The target was Type I restriction endonuclease subunit R from Cyanophyceae, possibly a single domain of it.

Target sequence: MTIEKIDYEELLATYSLTTEAIALLRQHRPYLELMPSMRRPEDSLITVPLPIVRVRKLQANSNSSGFGNIYSSEPMQLPCEVAFLMCDPEWKVKTGREIFVFIHRPGEDLSEILGRWRQTQVILGKEYEWILPLRHQHLLTEGADKIYPLFVLSQDSPDRIRRGLKGAHLPCITQHVLSKEDVVDDLFPQPRSDSFSEVWSEPTAPIEPPEP

Starting binder: MSEFEKHIKGLPPEYQELAKLIYEYLKADEKGKEKVYKKIKEVVKKHGISKRLVEVLLFQTETLIYAYEQ

Folding the sequences together gives this model.
Amino acid sequence: MTIEKIDYEELLATYSLTTEAIALLRQHRPYLELMPSMRRPEDSLITVPLPIVRVRKLQANSNSSGFGNIYSSEPMQLPCEVAFLMCDPEWKVKTGREIFVFIHRPGEDLSEILGRWRQTQVILGKEYEWILPLRHQHLLTEGADKIYPLFVLSQDSPDRIRRGLKGAHLPCITQHVLSKEDVVDDLFPQPRSDSFSEVWSEPTAPIEPPEP
Amino acid sequence: MSEFEKHIKGLPPEYQELAKLIYEYLKADEKGKEKVYKKIKEVVKKHGISKRLVEVLLFQTETLIYAYEQ
Repeated sequence: MTIEKIDYEELLATYSLTTEAIALLRQHRPYLELMPSMRRPEDSLITVPLPIVRVRKLQANSNSSGFGNIYSSEPMQLPCEVAFLMCDPEWKVKTGREIFVFIHRPGEDLSEILGRWRQTQVILGKEYEWILPLRHQHLLTEGADKIYPLFVLSQDSPDRIRRGLKGAHLPCITQHVLSKEDVVDDLFPQPRSDSFSEVWSEPTAPIEPPEP
Repeated sequence: MSEFEKHIKGLPPEYQELAKLIYEYLKADEKGKEKVYKKIKEVVKKHGISKRLVEVLLFQTETLIYAYEQ
């Protein structure tokens, strides 16, 4: 038995939303306490689904004869589902604490999900900067001082994976998921139809014009 | 496009296929958008991809386009 594909997709989409990310953290008190302000919790956390970073490196793979301060960076897809970036709501700067959420993937075994966390540590062990949604790109680019894993399983995830994560002292939360299916027509405005037009103000939502 | 394809390789193949179509949709003119949208619907149906995940991929693709075209 393994997590269903639609349940995996539902979990990823759910925890892409800040309010749901906070609700997830309420189930794991040590990480909830990383939030800089409980007065403005939704301004203290940024969710970054399918996170991408730029890894800064010296031109070690080039024949450049410069004095070694030449940097090149390339976008890299992190092997996690969502990142939570703690942010001070007053100064709009990251606090240096970042949580990386690993949702159990269909058919994934324990060694594979642990491998994704290890790969994330290797990638982020280099100097990196965030590629953030447009609304946040100017404020929060530098990498974290400390990173934290959070593993999310479903009711259908093999118990062997849950036990393995607990034995490794890694935080893991099991979620019960009821999947839904919807049509995508309203995400892709139709120029010749009565298509739904939406103005989205949130940084994690697509910005679509009201009507074409 | 080839740099975009490099960076989505970490995704399952069906999500890579969808992300490429979303990229084409966002870049297409009005007439092209209609054609690409029909392909998007076919891929979503073929793989049983949920609307909520399509929305996540749309946001990620927009972010990547912005990052590469600066």

Every structure and binding effect described here was predicted by computation, and none was measured.

The first mutant was G10Q/L53N. The binder's Gly10, in a loop, only grazed the target's Arg105, while Leu53, in helix 4, rested on the target's Glu9 and Leu12. Predicted affinity was lower. No reliable pose emerged, so the cause was unclear, though a short, polar asparagine may have been a poor substitute for leucine's nonpolar surface.

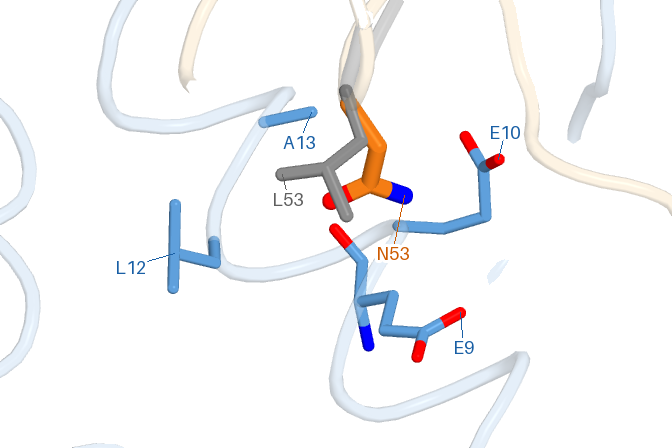
L53N near the target's Glu9, Glu10, Leu12 and Ala13, with the old side chain gray, the new one orange and target residues blue. Dashes in these pictures mark polar contacts in a single prediction; the text goes by what most predictions agree on, which may be fewer bonds.

Next came Y25L/E34L, in helices 2 and 3, where neither original residue touched the target consistently. Predicted affinity was about the same. The leucines found no lasting partners either, which probably explained the indifference, although the pose moved and the binder's Gln60 lost its hydrogen bond to the backbone of the target's Leu50.

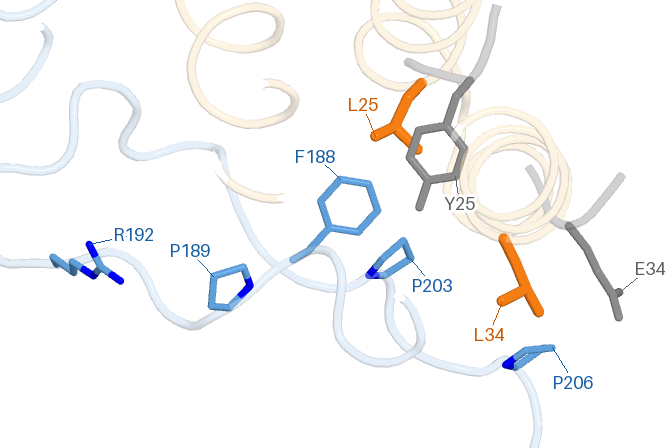
Y25L/E34L with the target's Phe188, Pro189, Arg192, Pro203 and Pro206.

P12K/L53M replaced a loop proline that had no regular partner, along with the leucine lying on the target's Glu9 and Leu12. By the model, this mutant was far more likely to bind, and it became the best design so far. Lys12 formed a salt bridge with the target's Glu9, and Met53 settled on Ala13. The binder shifted, giving up the hydrogen bonds from its Tyr15 and Ser50 to Glu9, while its Arg52 reached the target's Leu17 and paired with Glu20. Positive charge plausibly suited this acidic surface, but the edits' separate contributions were unknown.

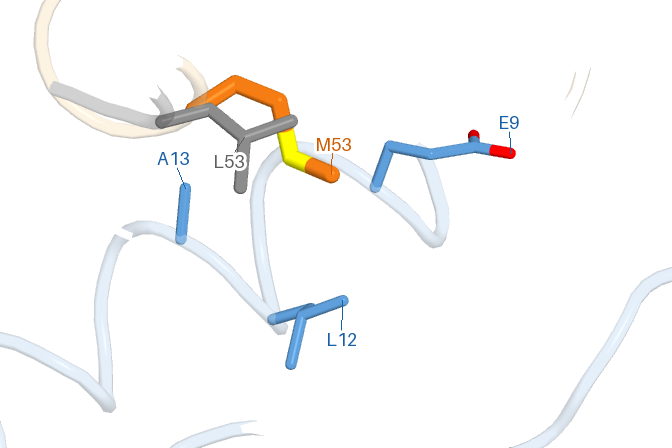
L53M beside the target's Glu9, Leu12 and Ala13.

On that new background, V56S/L64A altered helix 4, where Val56 nestled against the target's Ala13, Pro49 and Leu50, and Leu64 against Ile52. Predicted affinity was much lower. Ser56 kept Ala13 and hydrogen-bonded to the target's Ser16 but left Pro49 and Leu50, and Ala64 hardly reached Ile52. The binder's Arg52 also lost its salt bridge to Glu20. A new hydrogen bond apparently could not make up for the lost packing.

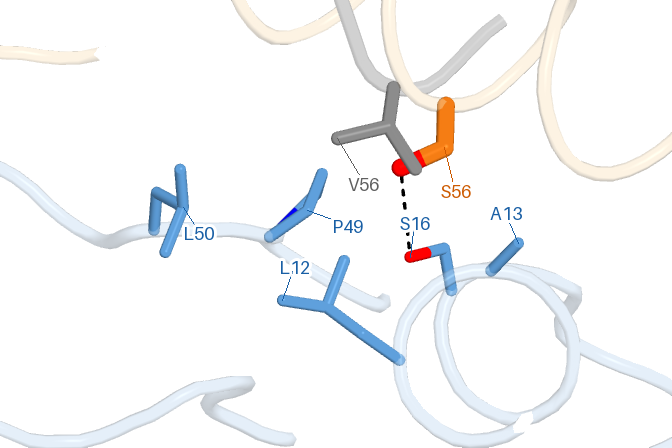
V56S among the target's Leu12, Ala13, Ser16, Pro49 and Leu50.

V56L/A67D changed the same valine together with Ala67, which lay on the target's Pro75 and Ile131 and hydrogen-bonded through its backbone to Arg54. The model rated this mutant much less likely to bind and could not place it with confidence. Leucine may have crowded the valine's site, or aspartate may have been costly to bury against nonpolar neighbors.

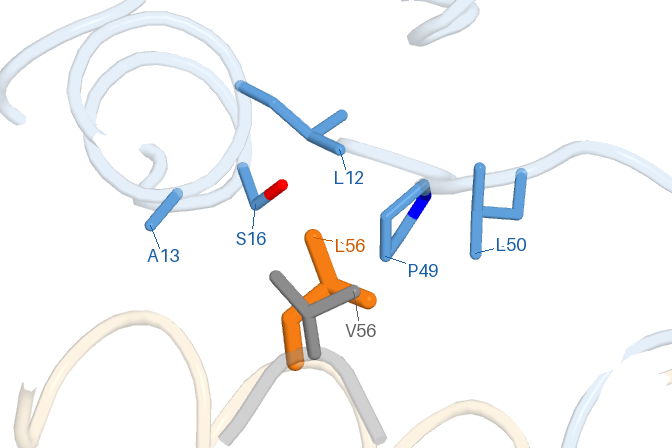
V56L with the target's Leu12, Ala13, Ser16, Pro49 and Leu50.

M53R/V56I edited neighbors on helix 4 that both touched the target's Ala13, the valine also meeting Pro49 and Leu50. Predicted affinity was far lower, and there was no dependable pose to inspect. Isoleucine added only a carbon, but arginine brought bulk and charge to the same patch, so the blame could not be assigned.

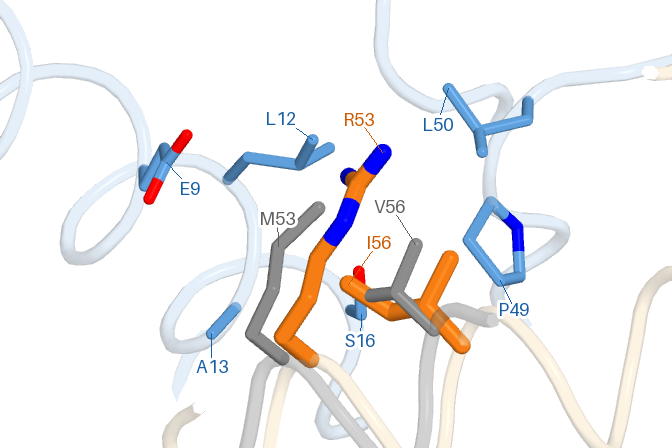
M53R/V56I facing the target's Glu9, Leu12, Ala13, Ser16, Pro49 and Leu50.

In Y37W/Y68L, the outgoing tyrosines lay against the target's Phe188 and Pro75, from helices 3 and 4 respectively. Predicted affinity was essentially unchanged, and the edits were not kept. Trp37 held Phe188 and extended to Gln190, whereas Leu68 only brushed Pro75. Either both positions were tolerant or a gain offset a loss.

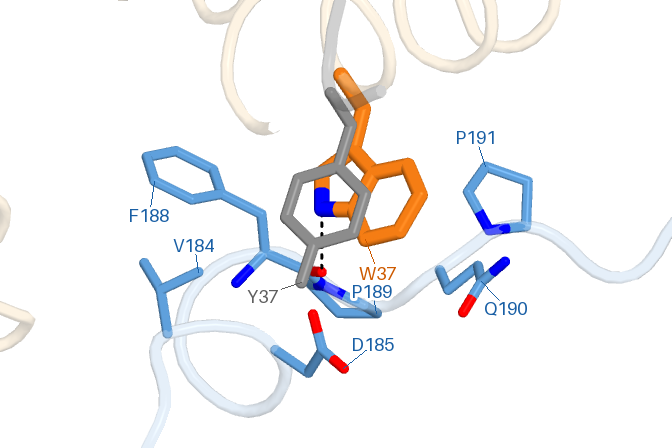
Y37W near the target's Val184, Asp185, Phe188, Pro189, Gln190 and Pro191.

M53Q/Q70S exchanged the methionine on the target's Ala13 and the binder's last residue, which had no stable contact. This mutant was far less likely to bind, by the model. Gln53 still touched Ala13 and Ser70 stayed free, but the pose changed and the binder's Lys12 lost its salt bridge to Glu9. A polar amide may have seated the helix less well than methionine's nonpolar chain.

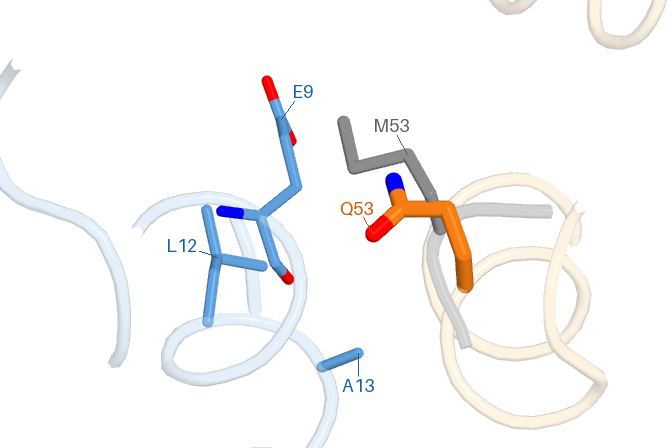
M53Q next to the target's Glu9, Leu12 and Ala13.

K51R/E62Y involved helix 4 again. Lys51 leaned on the target's Leu187, and Glu62 touched Pro133 and formed a salt bridge with Arg135. Predicted affinity came out much lower. With no trustworthy pose, the reason was uncertain, but arginine preserved the charge at 51, while tyrosine removed the charge that had paired with Arg135.

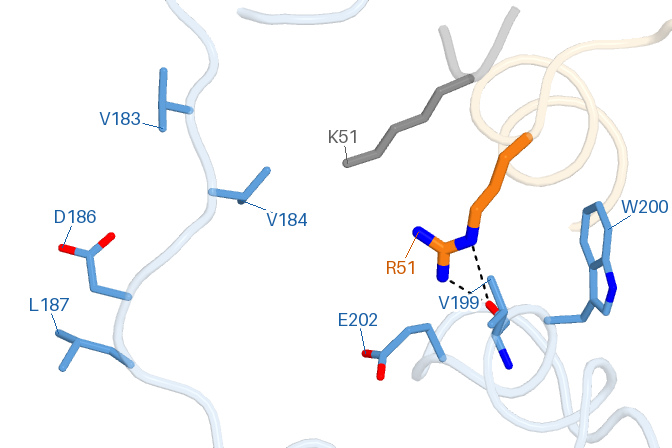
K51R with the target's Val183, Val184, Asp186, Leu187, Val199, Trp200 and Glu202.

F59D/Q60Y changed the middle of helix 4. Phe59 contacted the target's Val48, Pro49, Pro133, Arg135 and His136, while Gln60 touched Leu50 and hydrogen-bonded to Gln77. Predicted affinity was higher, making this the best design so far. Asp59 kept Pro133 and took over the Arg135 salt bridge from the binder's Glu62, which now hydrogen-bonded to the backbone of Leu134. Tyr60 spread across the target's Leu50, Ile52 and Gln77, retaining the hydrogen bond. Charge pairing and broader aromatic packing could each have helped.

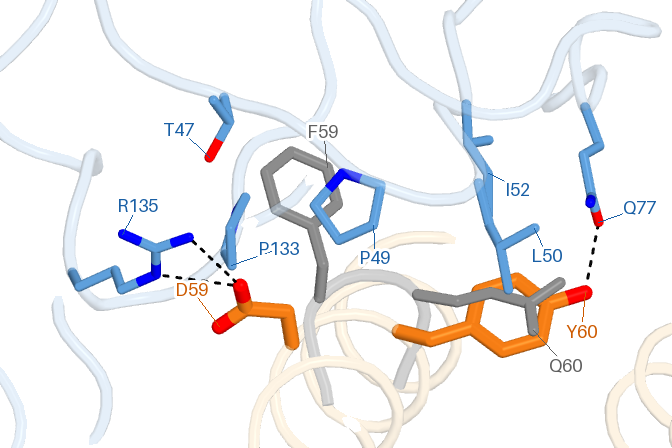
F59D/Q60Y amid the target's Thr47, Pro49, Leu50, Ile52, Gln77, Pro133 and Arg135.

From there, D59Y/A67V replaced the aspartate paired with the target's Arg135 and the alanine on Pro75 and Ile131. The model judged it less likely to bind. Tyr59 recovered the old phenylalanine's contacts and hydrogen-bonded to the target's His136, and Val67 kept the alanine's partners. But the salt bridge was gone, and in the shifted pose the binder's His7 and Arg52 lost hydrogen bonds. Wider contact perhaps mattered less than matching charge, though valine's bulk could also have hurt.

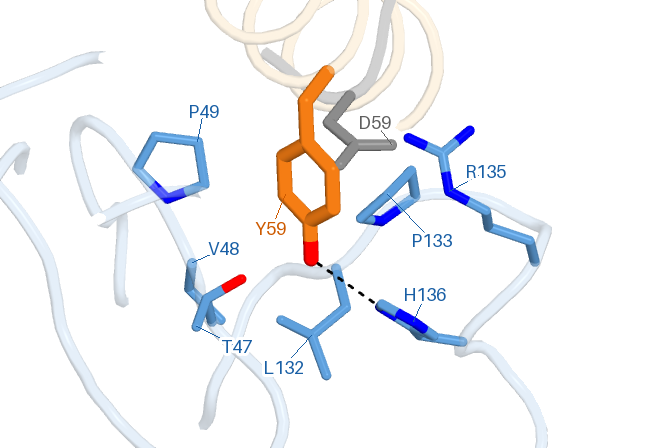
D59Y with the target's Thr47, Val48, Pro49, Leu132, Pro133, Arg135 and His136.

R52E/M53L reversed a charge and restored the original leucine. Arg52 lay along the target's Ala13 and Leu17, formed salt bridges with Glu20 and Glu181, and hydrogen-bonded to Thr14 and the Ser179 backbone; Met53 touched Glu9 and Ala13. Predicted affinity was lower. Glu52 retained only Ala13 and Leu17, Leu53 added the target's Glu10, and the binder's Lys12 lost its salt bridge to Glu9. Placing an acid among acids was the likeliest problem.

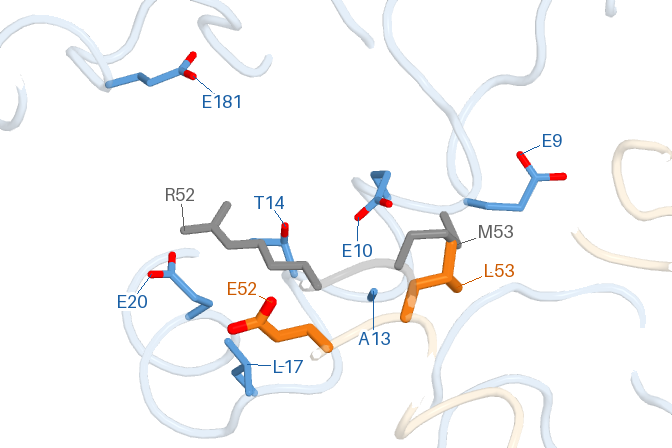
R52E/M53L beside the target's Glu9, Glu10, Ala13, Thr14, Leu17, Glu20 and Glu181.

V56K/E62Y swapped out the valine on the target's Ala13 and Pro49 and the glutamate bonded to the Leu134 backbone. By the model, binding was much less likely. Lys56 added the target's Leu12 and Leu50, while Tyr62 lay on Pro133 and Leu134 and hydrogen-bonded to Gln137. The binder's Tyr60, however, slipped off Ile52. Lysine's charge probably sat badly in so nonpolar a site, although Tyr62 had also appeared in an earlier unfavorable mutant.

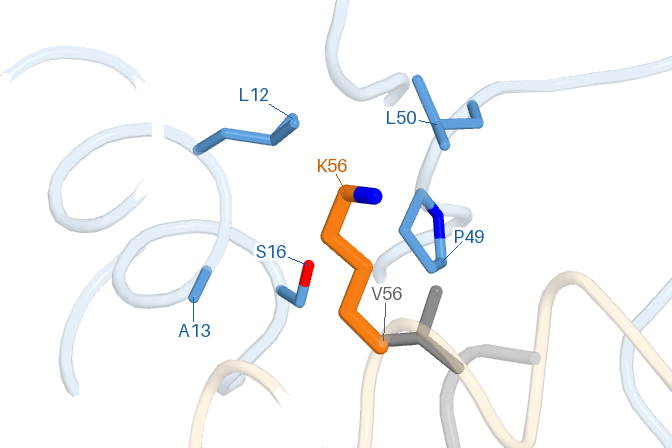
V56K among the target's Leu12, Ala13, Ser16, Pro49 and Leu50.

Y15F/E30N removed the hydroxyl from a helix 2 tyrosine resting on the target's Glu9, and changed a helix 3 glutamate with no persistent contact. Predicted affinity was far lower. Phe15 still touched Glu9 and Asn30 found no partner, yet the pose shifted and the binder's His7, Arg52 and Glu62 lost hydrogen bonds. The local contacts did not explain so large an effect.

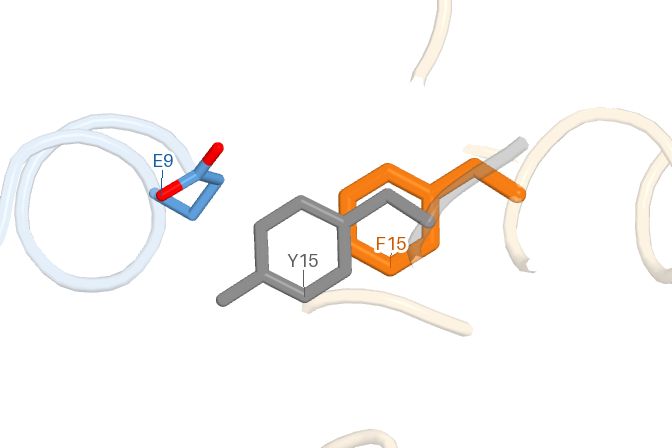
Y15F and the target's Glu9.

E30Y/E62L replaced that same unengaged glutamate and the one hydrogen-bonded to the target's Leu134 backbone. This mutant was much less likely to bind, according to the model. Neither new residue held on to the target, and the binder's Arg52 lost its links to Thr14, Glu20 and Ser179. Leucine's side chain could not hydrogen-bond, which may have loosened helix 4, but a role for position 30 remained possible.

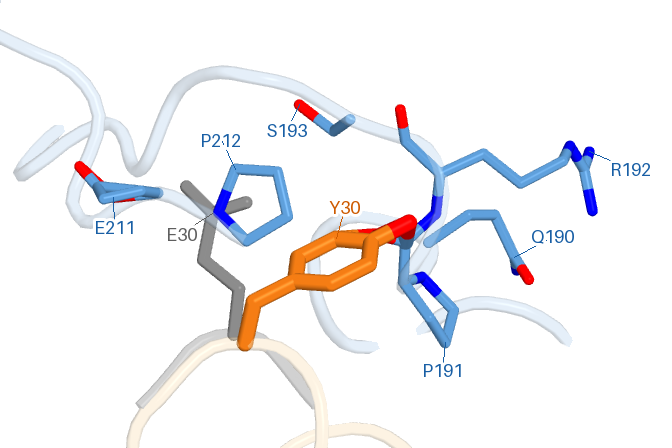
E30Y, with the old binder laid onto the new pose, near the target's Gln190, Pro191, Arg192, Ser193, Glu211 and Pro212.

S50Y/A67W enlarged a loop serine that skimmed the target's Glu181 and the alanine on Pro75 and Ile131. Predicted affinity was much lower. Tyr50 reached the target's Glu9, Glu10 and Glu181, and Trp67 added Arg54, but the binder's Arg52 separated from Thr14 and Glu20. Large rings at both ends of helix 4 may have pushed it out of position.

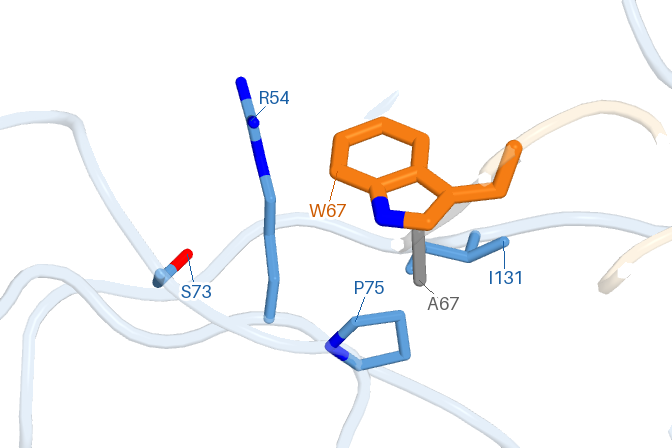
A67W with the target's Arg54, Ser73, Pro75 and Ile131.

The best design overall was the F59D/Q60Y mutant, which carried P12K/L53M/F59D/Q60Y relative to the start. Its predicted affinity was far higher than the starting binder's, and its interface was modelled with confidence.

Final binder: MSEFEKHIKGLKPEYQELAKLIYEYLKADEKGKEKVYKKIKEVVKKHGISKRMVEVLLDYTETLIYAYEQ

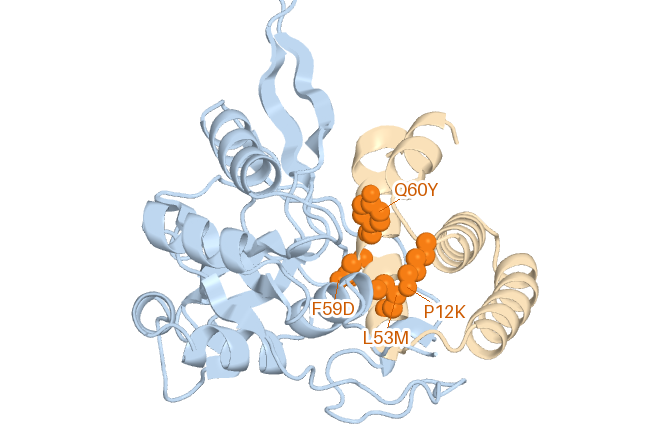
The final complex, with the target pale blue, the binder pale orange and the side chains that differ from the start as orange spheres.

So what did this target want? Since edits came in pairs, preferences at single positions remained inferences. The predictions favored an interface carried mainly by helix 4, with complementary charges: the binder's Arg52 against Glu20 and Glu181, its loop residue Lys12 against Asp7 and Glu9, and its Asp59 against Arg135. They also favored glutamate at 62, hydrogen-bonded to the target's Leu134 backbone.

For packing, the predictions favored methionine at 53 on the target's Ala13, a compact valine at 56 between Ala13 and Pro49, tyrosine at 60 across Leu50, Ile52 and Gln77, leucine at 64 on Ile52, and a small alanine at 67 on Pro75 and Ile131. Binder positions 25, 34, 37 and 68 appeared more forgiving. The models argued against an acid at 52, polar or charged residues at 53, resizing 56, enlarging 67 and replacing Glu62 with tyrosine or leucine, and they gave little reward for extra contacts when the existing salt bridges were lost.